# Editing a nanobody against an ATP synthase delta/epsilon subunit

The target was the beta-sandwich domain protein of the ATP synthase delta/epsilon subunit from Gleimia, and the binder a 120-residue nanobody, numbered sequentially along its chain. All structures and effects on binding here came from computation, not experiment.

Target: MKTANMLQVEVVTRKAQLWSGNATSVVVPAADGDLGILPKREPILAVLRAGTIRLDSESEGRLEFQVTGGFVSVDADFVTVVAEDGHML

Starting design: DVQLVESGGGLVQPGGSLRLSCAASGDSISGYVVGWYRQAPGKQRELVATILPDGITAYADSVKGRFTISRDNAKNTVYLQMNSLRPEDTAVYYCNALKVLSRGRPLDYWGQGTLVTVSS

A model of the two together, with the target as the first chain:
């Protein structure tokens, strides 16, 4: 059951799921600068550069992931980050 | 398993056009995120264009306005139309099909690549 004003987030690489959970916000290193994602945003697909993904999780506090590139898909408060490679910091 | 075969690469002059095809077999790619990647000698592989199952697309800044990704699920094929080609577009182009699962490692399939050379 999704909590109101929360994002449902998956962060995966091609080899593994790095994290799955709910968050109040996600910031991703989009190609033209950091992109902030909040609940109820319009659908978006964006290409990522190497950099740091930051999210404010519901239950685990602020989490960070280092990635080498990839893309992010946002639709109906589902956020899927697909990284070429990466790890949780 | 999904097998991907790229075609349509070749030698073209600057300003020219090519259309790449990625033909899939073994399973339908209608549920996959499909992307075109490229790798020039001595450089890291980079995402060029990607298309979701529902048709939403995204492009690397270096190709926006020049390249178009599209999918034809009836033919189980994804295309990359490349216009206004430049020498810096020279690379091996790879097709990738990725499906994120509810748990575990995503399904991740690659083609063998097709060479695009842009040179006068």
């Amino acid at each position: 059951m999704k909590t109101a004003n929360m994002l449902q987030v998956e962060v995966v690489t091609r080899k593994a799921q790095l994290w799955s959970g709910n968050a109040t916000s996600v910031v991703v290193p989009a190609a033209d600068g950091d992109l902030g994602i909040l609940p109820k945003r319009e659908p978006i697909l964006a290409v990522l550069r190497a950099g740091t993904i930051r999210l404010d999780s519901e239950s685990e506090g602020r989490l960070e992931f280092q990635v080498t590139g990839g893309f992010v898909s946002v639709d109906a408060d589902f956020v899927t980050v697909v990284a070429e490679d990466g790890h949780m910091l | 398993d999904v097998q991907l075969v790229e075609s349509g690469g070749g030698l073209v002059q600057p300003g020219g056009s090519l259309r790449l095809s990625c033909a899939a077999s073994g399973d339908s790619i209608s549920g996959y995120v499909v992307g075109w990647y490229r790798q020039a000698p001595g450089k890291q592989r980079e995402l060029v264009a990607t298309i979701l199952p529902d048709g939403i697309t995204a492009y690397a800044d270096s190709v926006k306005g020049r390249f178009t990704i599209s999918r034809d699920n009836a033919k189980n094929t994804v295309y990359l139309q490349m216009n206004s080609l430049r020498p810096e577009d020279t690379a091996v182009y790879y097709c990738n099909a990725l499906k994120v699962l509810s748990r575990g490692r995503p399904l991740d399939y690659w083609g063998q690549g097709t060479l695009v050379t842009v040179s006068s």

In the starting model, the binder's CDR2 lay over target Leu45, with Asp54 near target Asp75. Binder Val33 and Leu47 rested on target Phe71, and Arg45 paired with target Glu84. Binder Tyr37, Asn96, Asp108 and Trp110 surrounded target Arg14.

## 1. Binder Ile56 and Ser102

The edits were valine in place of Ile56, which lay against target Leu45, and asparagine in place of Ser102, which grazed target Gln17. The variant was predicted to lose affinity. It could not be placed reliably on the target, so contacts offered no explanation.

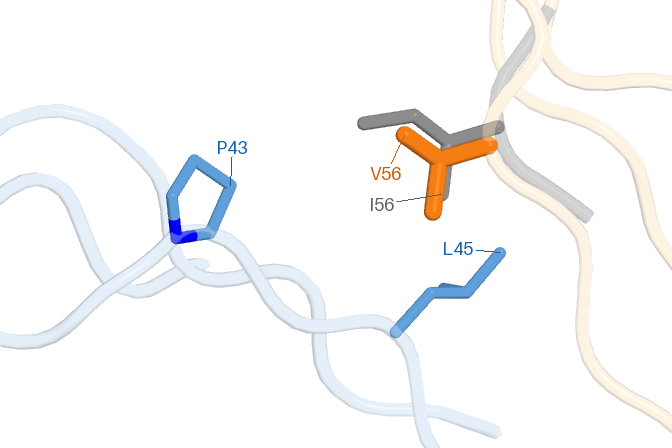
Valine in place of Ile56 near target Pro43 and Leu45, with the old side chain gray, the new orange and target residues blue. Here and below, any dashes link polar atoms that lie close in one sampled model; the text counts only contacts that most of the models share.

## 2. Binder Asp54 and Pro106

Asparagine went in place of Asp54, beside target Asp75, and isoleucine in place of Pro106, which covered target Val12, Thr13 and Arg14. Predicted affinity was far higher, and this became the working design. Asn54 only brushed Asp75, Ile106 rested on Arg14, and binder Arg105 left target Lys15. Relief of repulsion between the aspartates plausibly helped, though neither edit was tested alone.

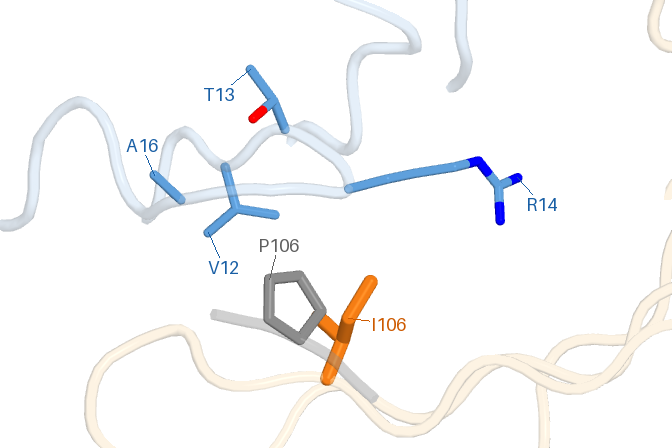
Isoleucine in place of Pro106, with target Val12, Thr13, Arg14 and Ala16.

## 3. Binder Leu52 and Leu101

This variant had isoleucine in place of Leu52, which sat on target Leu45, and proline in place of Leu101, which skimmed target Glu10. The pair made for a worse predicted binder and was dropped. Both contacts persisted, leaving the loss unexplained.

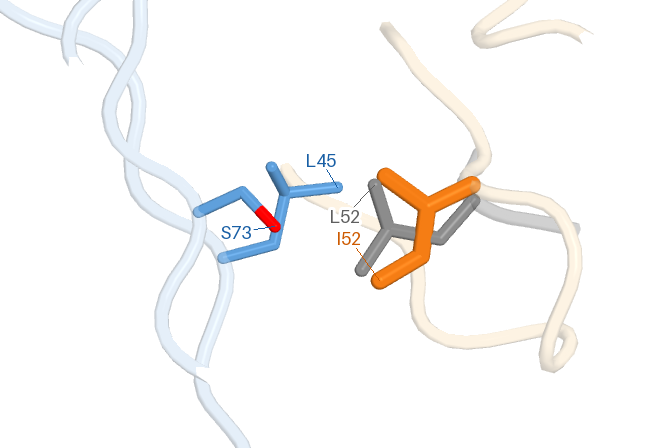
Isoleucine in place of Leu52, with target Leu45 and Ser73.

## 4. Binder Thr50 and Thr57

Glutamine went in place of Thr50, which pressed on target Leu45, and serine in place of Thr57, which touched it lightly. Modelled binding was impaired. The pose shifted: Gln50 only grazed target Val47, Gly70 and Glu84, Ser57 had no lasting contact, and binder Leu47 lost target Val47 and Phe71. A longer polar side chain may have suited this hydrophobic patch poorly.

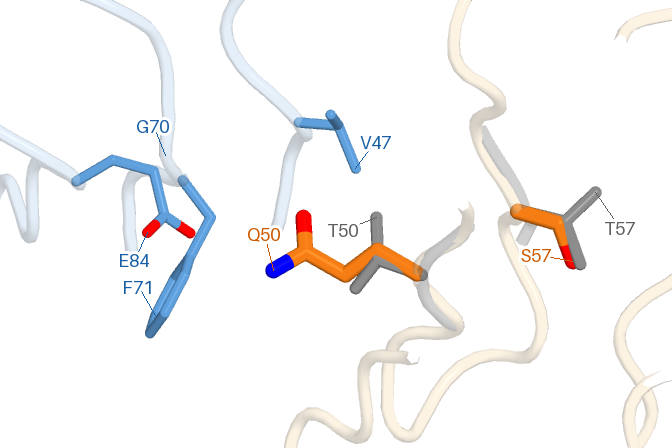
Glutamine in place of Thr50 and serine in place of Thr57, with the old binder overlaid on the new pose, near target Val47, Gly70, Phe71 and Glu84.

## 5. Binder Asn96

The sole edit was tyrosine in place of Asn96, a hydrogen-bond partner of target Arg14. The variant was expected to lose much of its affinity. No dependable pose emerged. The ring probably could not fit where the small amide had met the arginine.

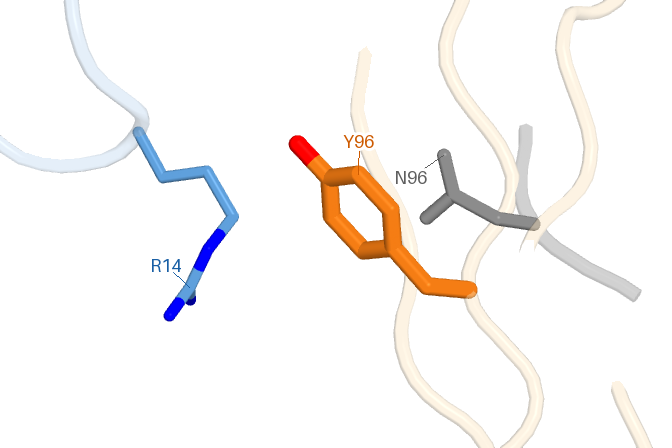
Tyrosine in place of Asn96, with target Arg14.

## 6. Binder Ile56 and Asp108

Threonine went in place of Ile56, then touching target Pro43 and Leu45, and glutamate in place of Asp108, which was salt-bridged to target Arg14. Computed affinity fell far below the working design's, and placement on the target was uncertain. Reduced hydrophobic cover or an overlong acid could have been responsible.

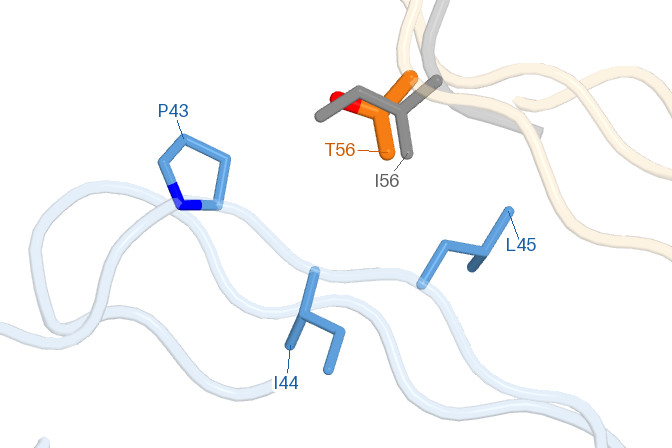
Threonine in place of Ile56, with target Pro43, Ile44 and Leu45.

## 7. Binder Val33 and Asn54

The edits were threonine in place of Val33, which leaned on target Phe71, and tyrosine in place of Asn54, at the edge of target Asp75. They made for an essentially unchanged predicted binder and were not kept. Thr33, shaped like valine, still met Phe71, while Tyr54 found no stable partner.

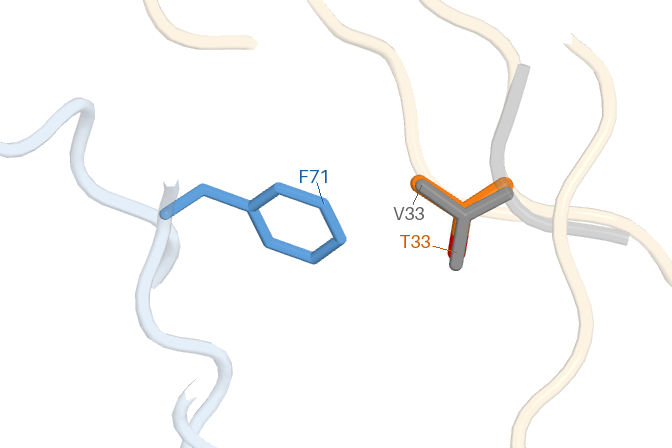
Threonine in place of Val33, with target Phe71.

## 8. Binder Arg103 and Ile106

Tryptophan went in place of Arg103, which grazed target Gln17, and leucine in place of Ile106, which lay on target Arg14. No net effect on modelled binding followed, and the working design stood. Both contacts were preserved, and binder Leu98 reached target Phe71. Either aliphatic side chain apparently served against Arg14.

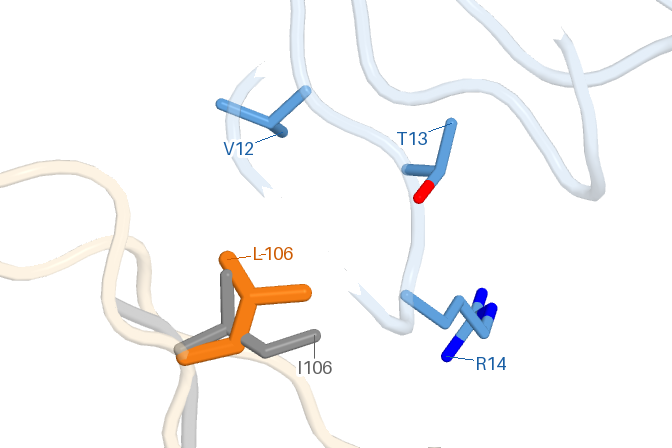
Leucine in place of Ile106, with target Val12, Thr13 and Arg14.

## 9. Binder Val100

This variant carried methionine in place of Val100, then in light contact with target Glu10, Thr80 and Val82. It was predicted to hold about the same affinity and was not adopted. Met100 settled on target Val12 and Thr80, but binder Leu98 lost Val82, perhaps an even trade.

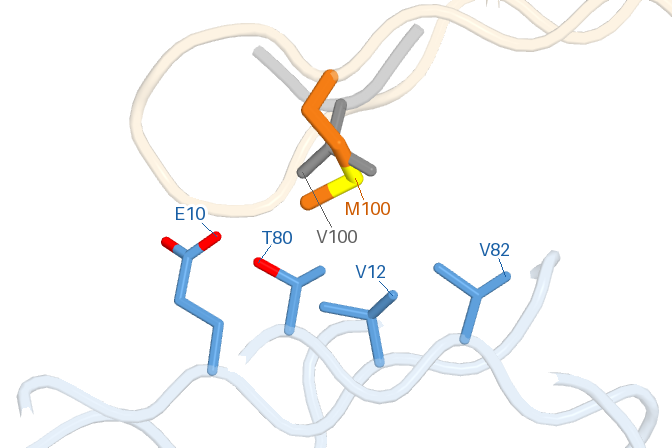
Methionine in place of Val100, with target Glu10, Val12, Thr80 and Val82.

## 10. Binder Leu52

Alanine went in place of Leu52, which rested against target Leu45. Predicted affinity was higher, and this became the working design. Ala52 only skimmed Leu45, while binder Val100 closed onto target Thr80. Removing bulk may have let the surfaces seat better.

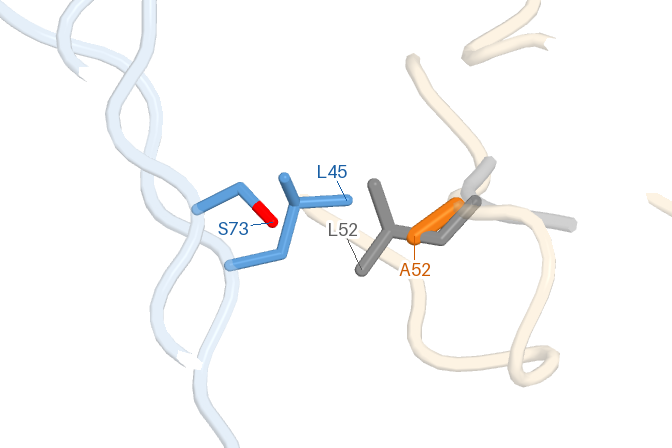
Alanine in place of Leu52, with target Leu45 and Ser73.

## 11. Binder Thr50 and Ile56

The edits were valine in place of Thr50, on target Leu45, and leucine in place of Ile56, on target Pro43 and Leu45. They made for a better predicted binder, and both were carried forward. Val50 kept Leu45, Leu56 added target Ile44, and binder Asn54 now hydrogen-bonded to target Asp75. A more hydrophobic fit around Leu45 likely helped, though the credit could not be divided.

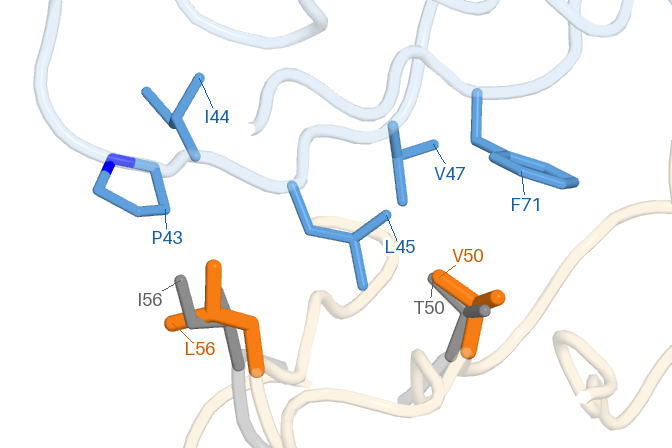
Leucine in place of Ile56 and valine in place of Thr50, with target Pro43, Ile44, Leu45, Val47 and Phe71.

## 12. Binder Asn54 and Leu98

Lysine went in place of Asn54, the partner of target Asp75, and tryptophan in place of Leu98, which sat on target Val82. Modelled binding was severely impaired. Lys54 formed a salt bridge with Asp75, and Trp98 spread over target Phe71, Thr80 and Val82. However, binder Val100, Arg103 and Ile106 lost their holds on target Thr80, Gln17 and Arg14, respectively, suggesting that the large ring displaced CDR3.

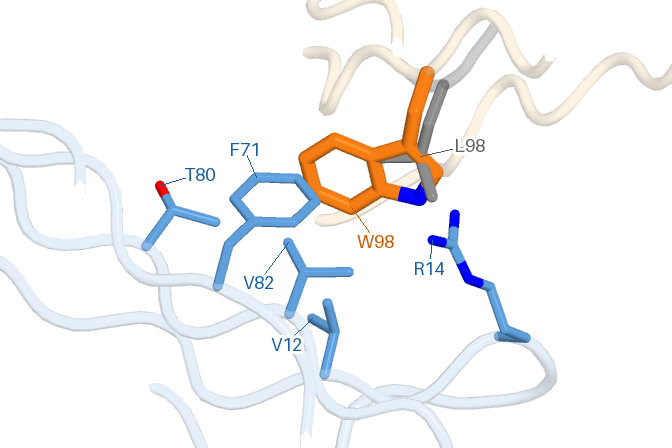
Tryptophan in place of Leu98, with target Val12, Arg14, Phe71, Thr80 and Val82.

## 13. Binder Leu98 and Asp108

This variant had tyrosine in place of Leu98, on target Val82, and alanine in place of Asp108, the counter-charge to target Arg14. It was expected to lose affinity. Tyr98 added target Phe71, but the salt bridge vanished, as did hydrogen bonds from binder Tyr37 to target Arg14 and Glu84 and from binder Asn54 to target Asp75. These polar losses probably outweighed the extra packing.

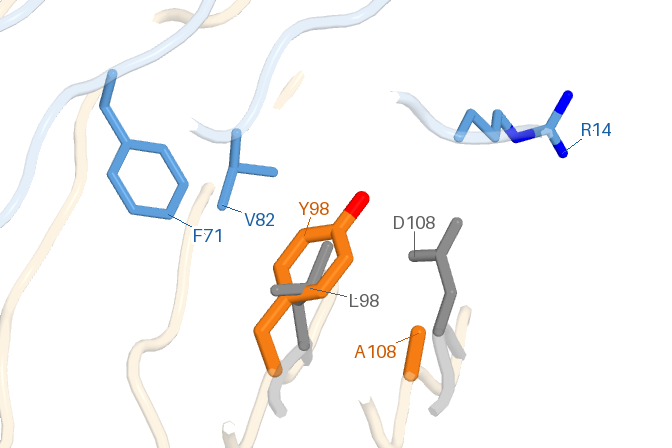
Tyrosine in place of Leu98 and alanine in place of Asp108, with target Arg14, Phe71 and Val82.

## 14. Binder Val50

Tryptophan went in place of Val50, which contacted target Leu45. Computed affinity was far lower. Trp50 lay instead on target Val47, Gly70 and Phe71, while binder Leu47 lost Phe71, Ala58 lost target Ala46, and Arg103 lost target Gln17. The ring seemingly crowded out its neighbours.

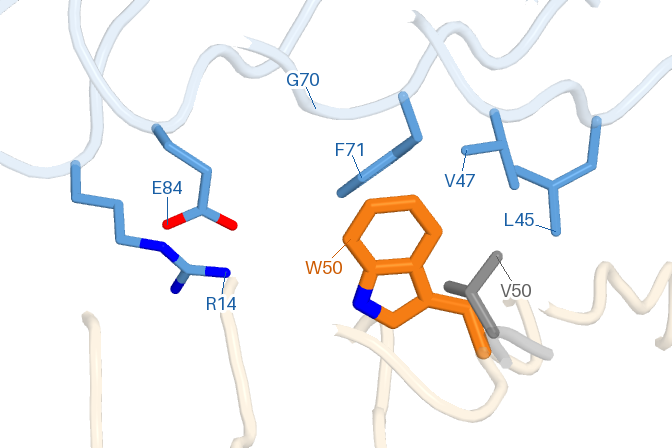
Tryptophan in place of Val50, with target Arg14, Leu45, Val47, Gly70, Phe71 and Glu84.

## 15. Binder Val100

The edit was leucine in place of Val100, now resting on target Thr80. It made for a comparable predicted binder and was set aside. Leu100 retained Thr80, and binder Tyr37 gained packing on target Glu84. As with methionine, extra length seemed tolerated but unrewarded.

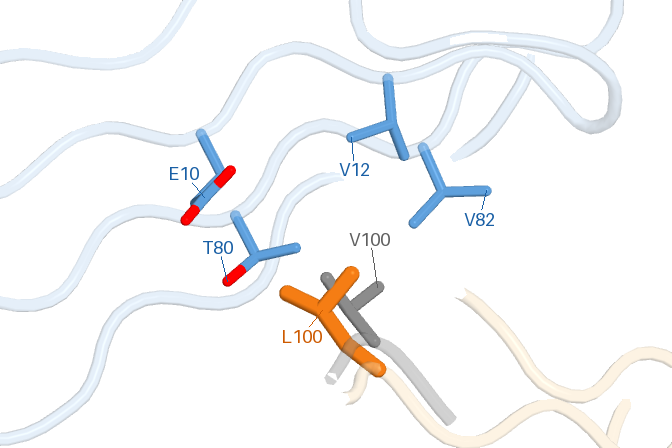
Leucine in place of Val100, with target Glu10, Val12, Thr80 and Val82.

## 16. Binder Leu56 and Ala58

Isoleucine went in place of Leu56, which spanned target Pro43, Ile44 and Leu45, and glycine in place of Ala58, which touched target Leu45 and Ala46. No net change in binding was predicted, and neither edit was retained. Ile56 covered the same stretch, suggesting that either isomer fitted, while Gly58 merely brushed target Leu45 and Val47.

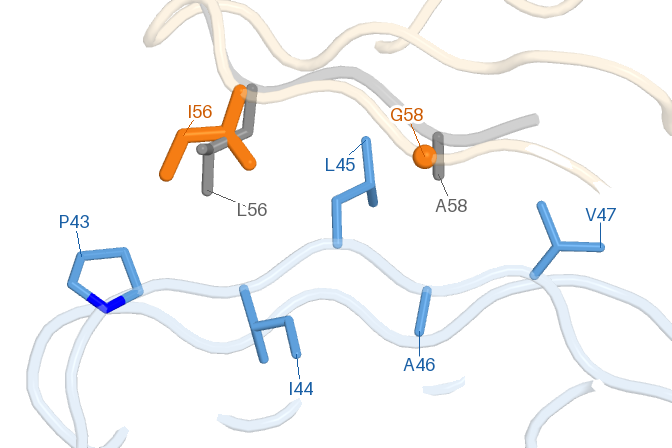
Isoleucine in place of Leu56 and glycine in place of Ala58, with target Pro43 through Val47.

## 17. Binder Tyr59

Asparagine went in place of Tyr59, which grazed target Val47. The variant was predicted to roughly match the working design, which stayed unchanged. Asn59 made the same faint contact, consistent with a peripheral position.

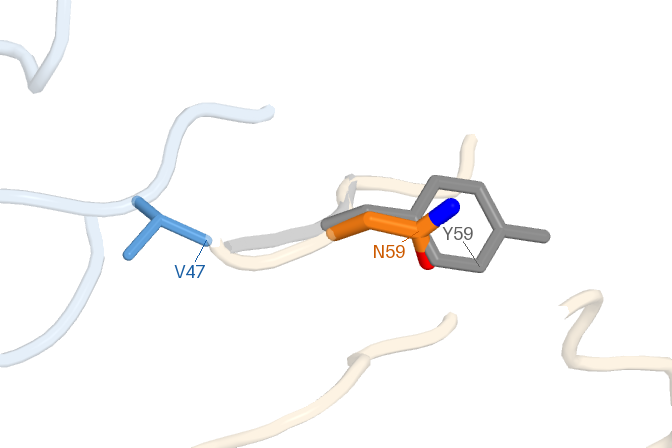
Asparagine in place of Tyr59, with target Val47.

## What the target wants from a binder

The best design was variant 11, carrying Val50, Ala52, Asn54, Leu56 and Ile106. Its interface was modelled with confidence, and its predicted binding was far better than the starting design's.

Final design: DVQLVESGGGLVQPGGSLRLSCAASGDSISGYVVGWYRQAPGKQRELVAVIAPNGLTAYADSVKGRFTISRDNAKNTVYLQMNSLRPEDTAVYYCNALKVLSRGRILDYWGQGTLVTVSS

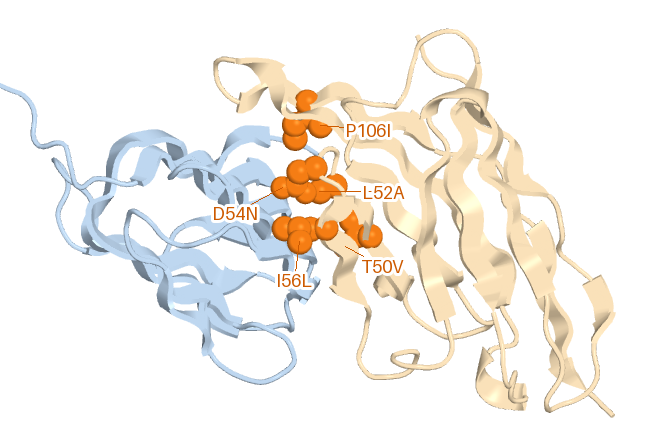
The whole final complex, with the target pale blue, the binder pale orange and side chains differing from the start as orange spheres.

Around target Leu45, the predictions favored fitted hydrophobic side chains: valine at binder position 50, a small alanine at 52, and leucine or isoleucine at 56. Binder Val33 and Leu47 covered target Phe71, and Leu98 covered target Val82. Opposite target Asp75, a neutral residue at 54 appeared preferable to an acid.

At target Arg14, they favored keeping binder Tyr37, Asn96, Asp108 and Trp110, with isoleucine or leucine at 106, and binder Arg45 paired with nearby target Glu84. Binder positions 59, 100 and 103 tolerated the changes tried.

The predictions argued against large aromatics at binder positions 50 and 96. From paired edits only, they also cautioned against aromatics at 98, shortening 56 and altering Asp108. New contacts did not pay when they cost established ones.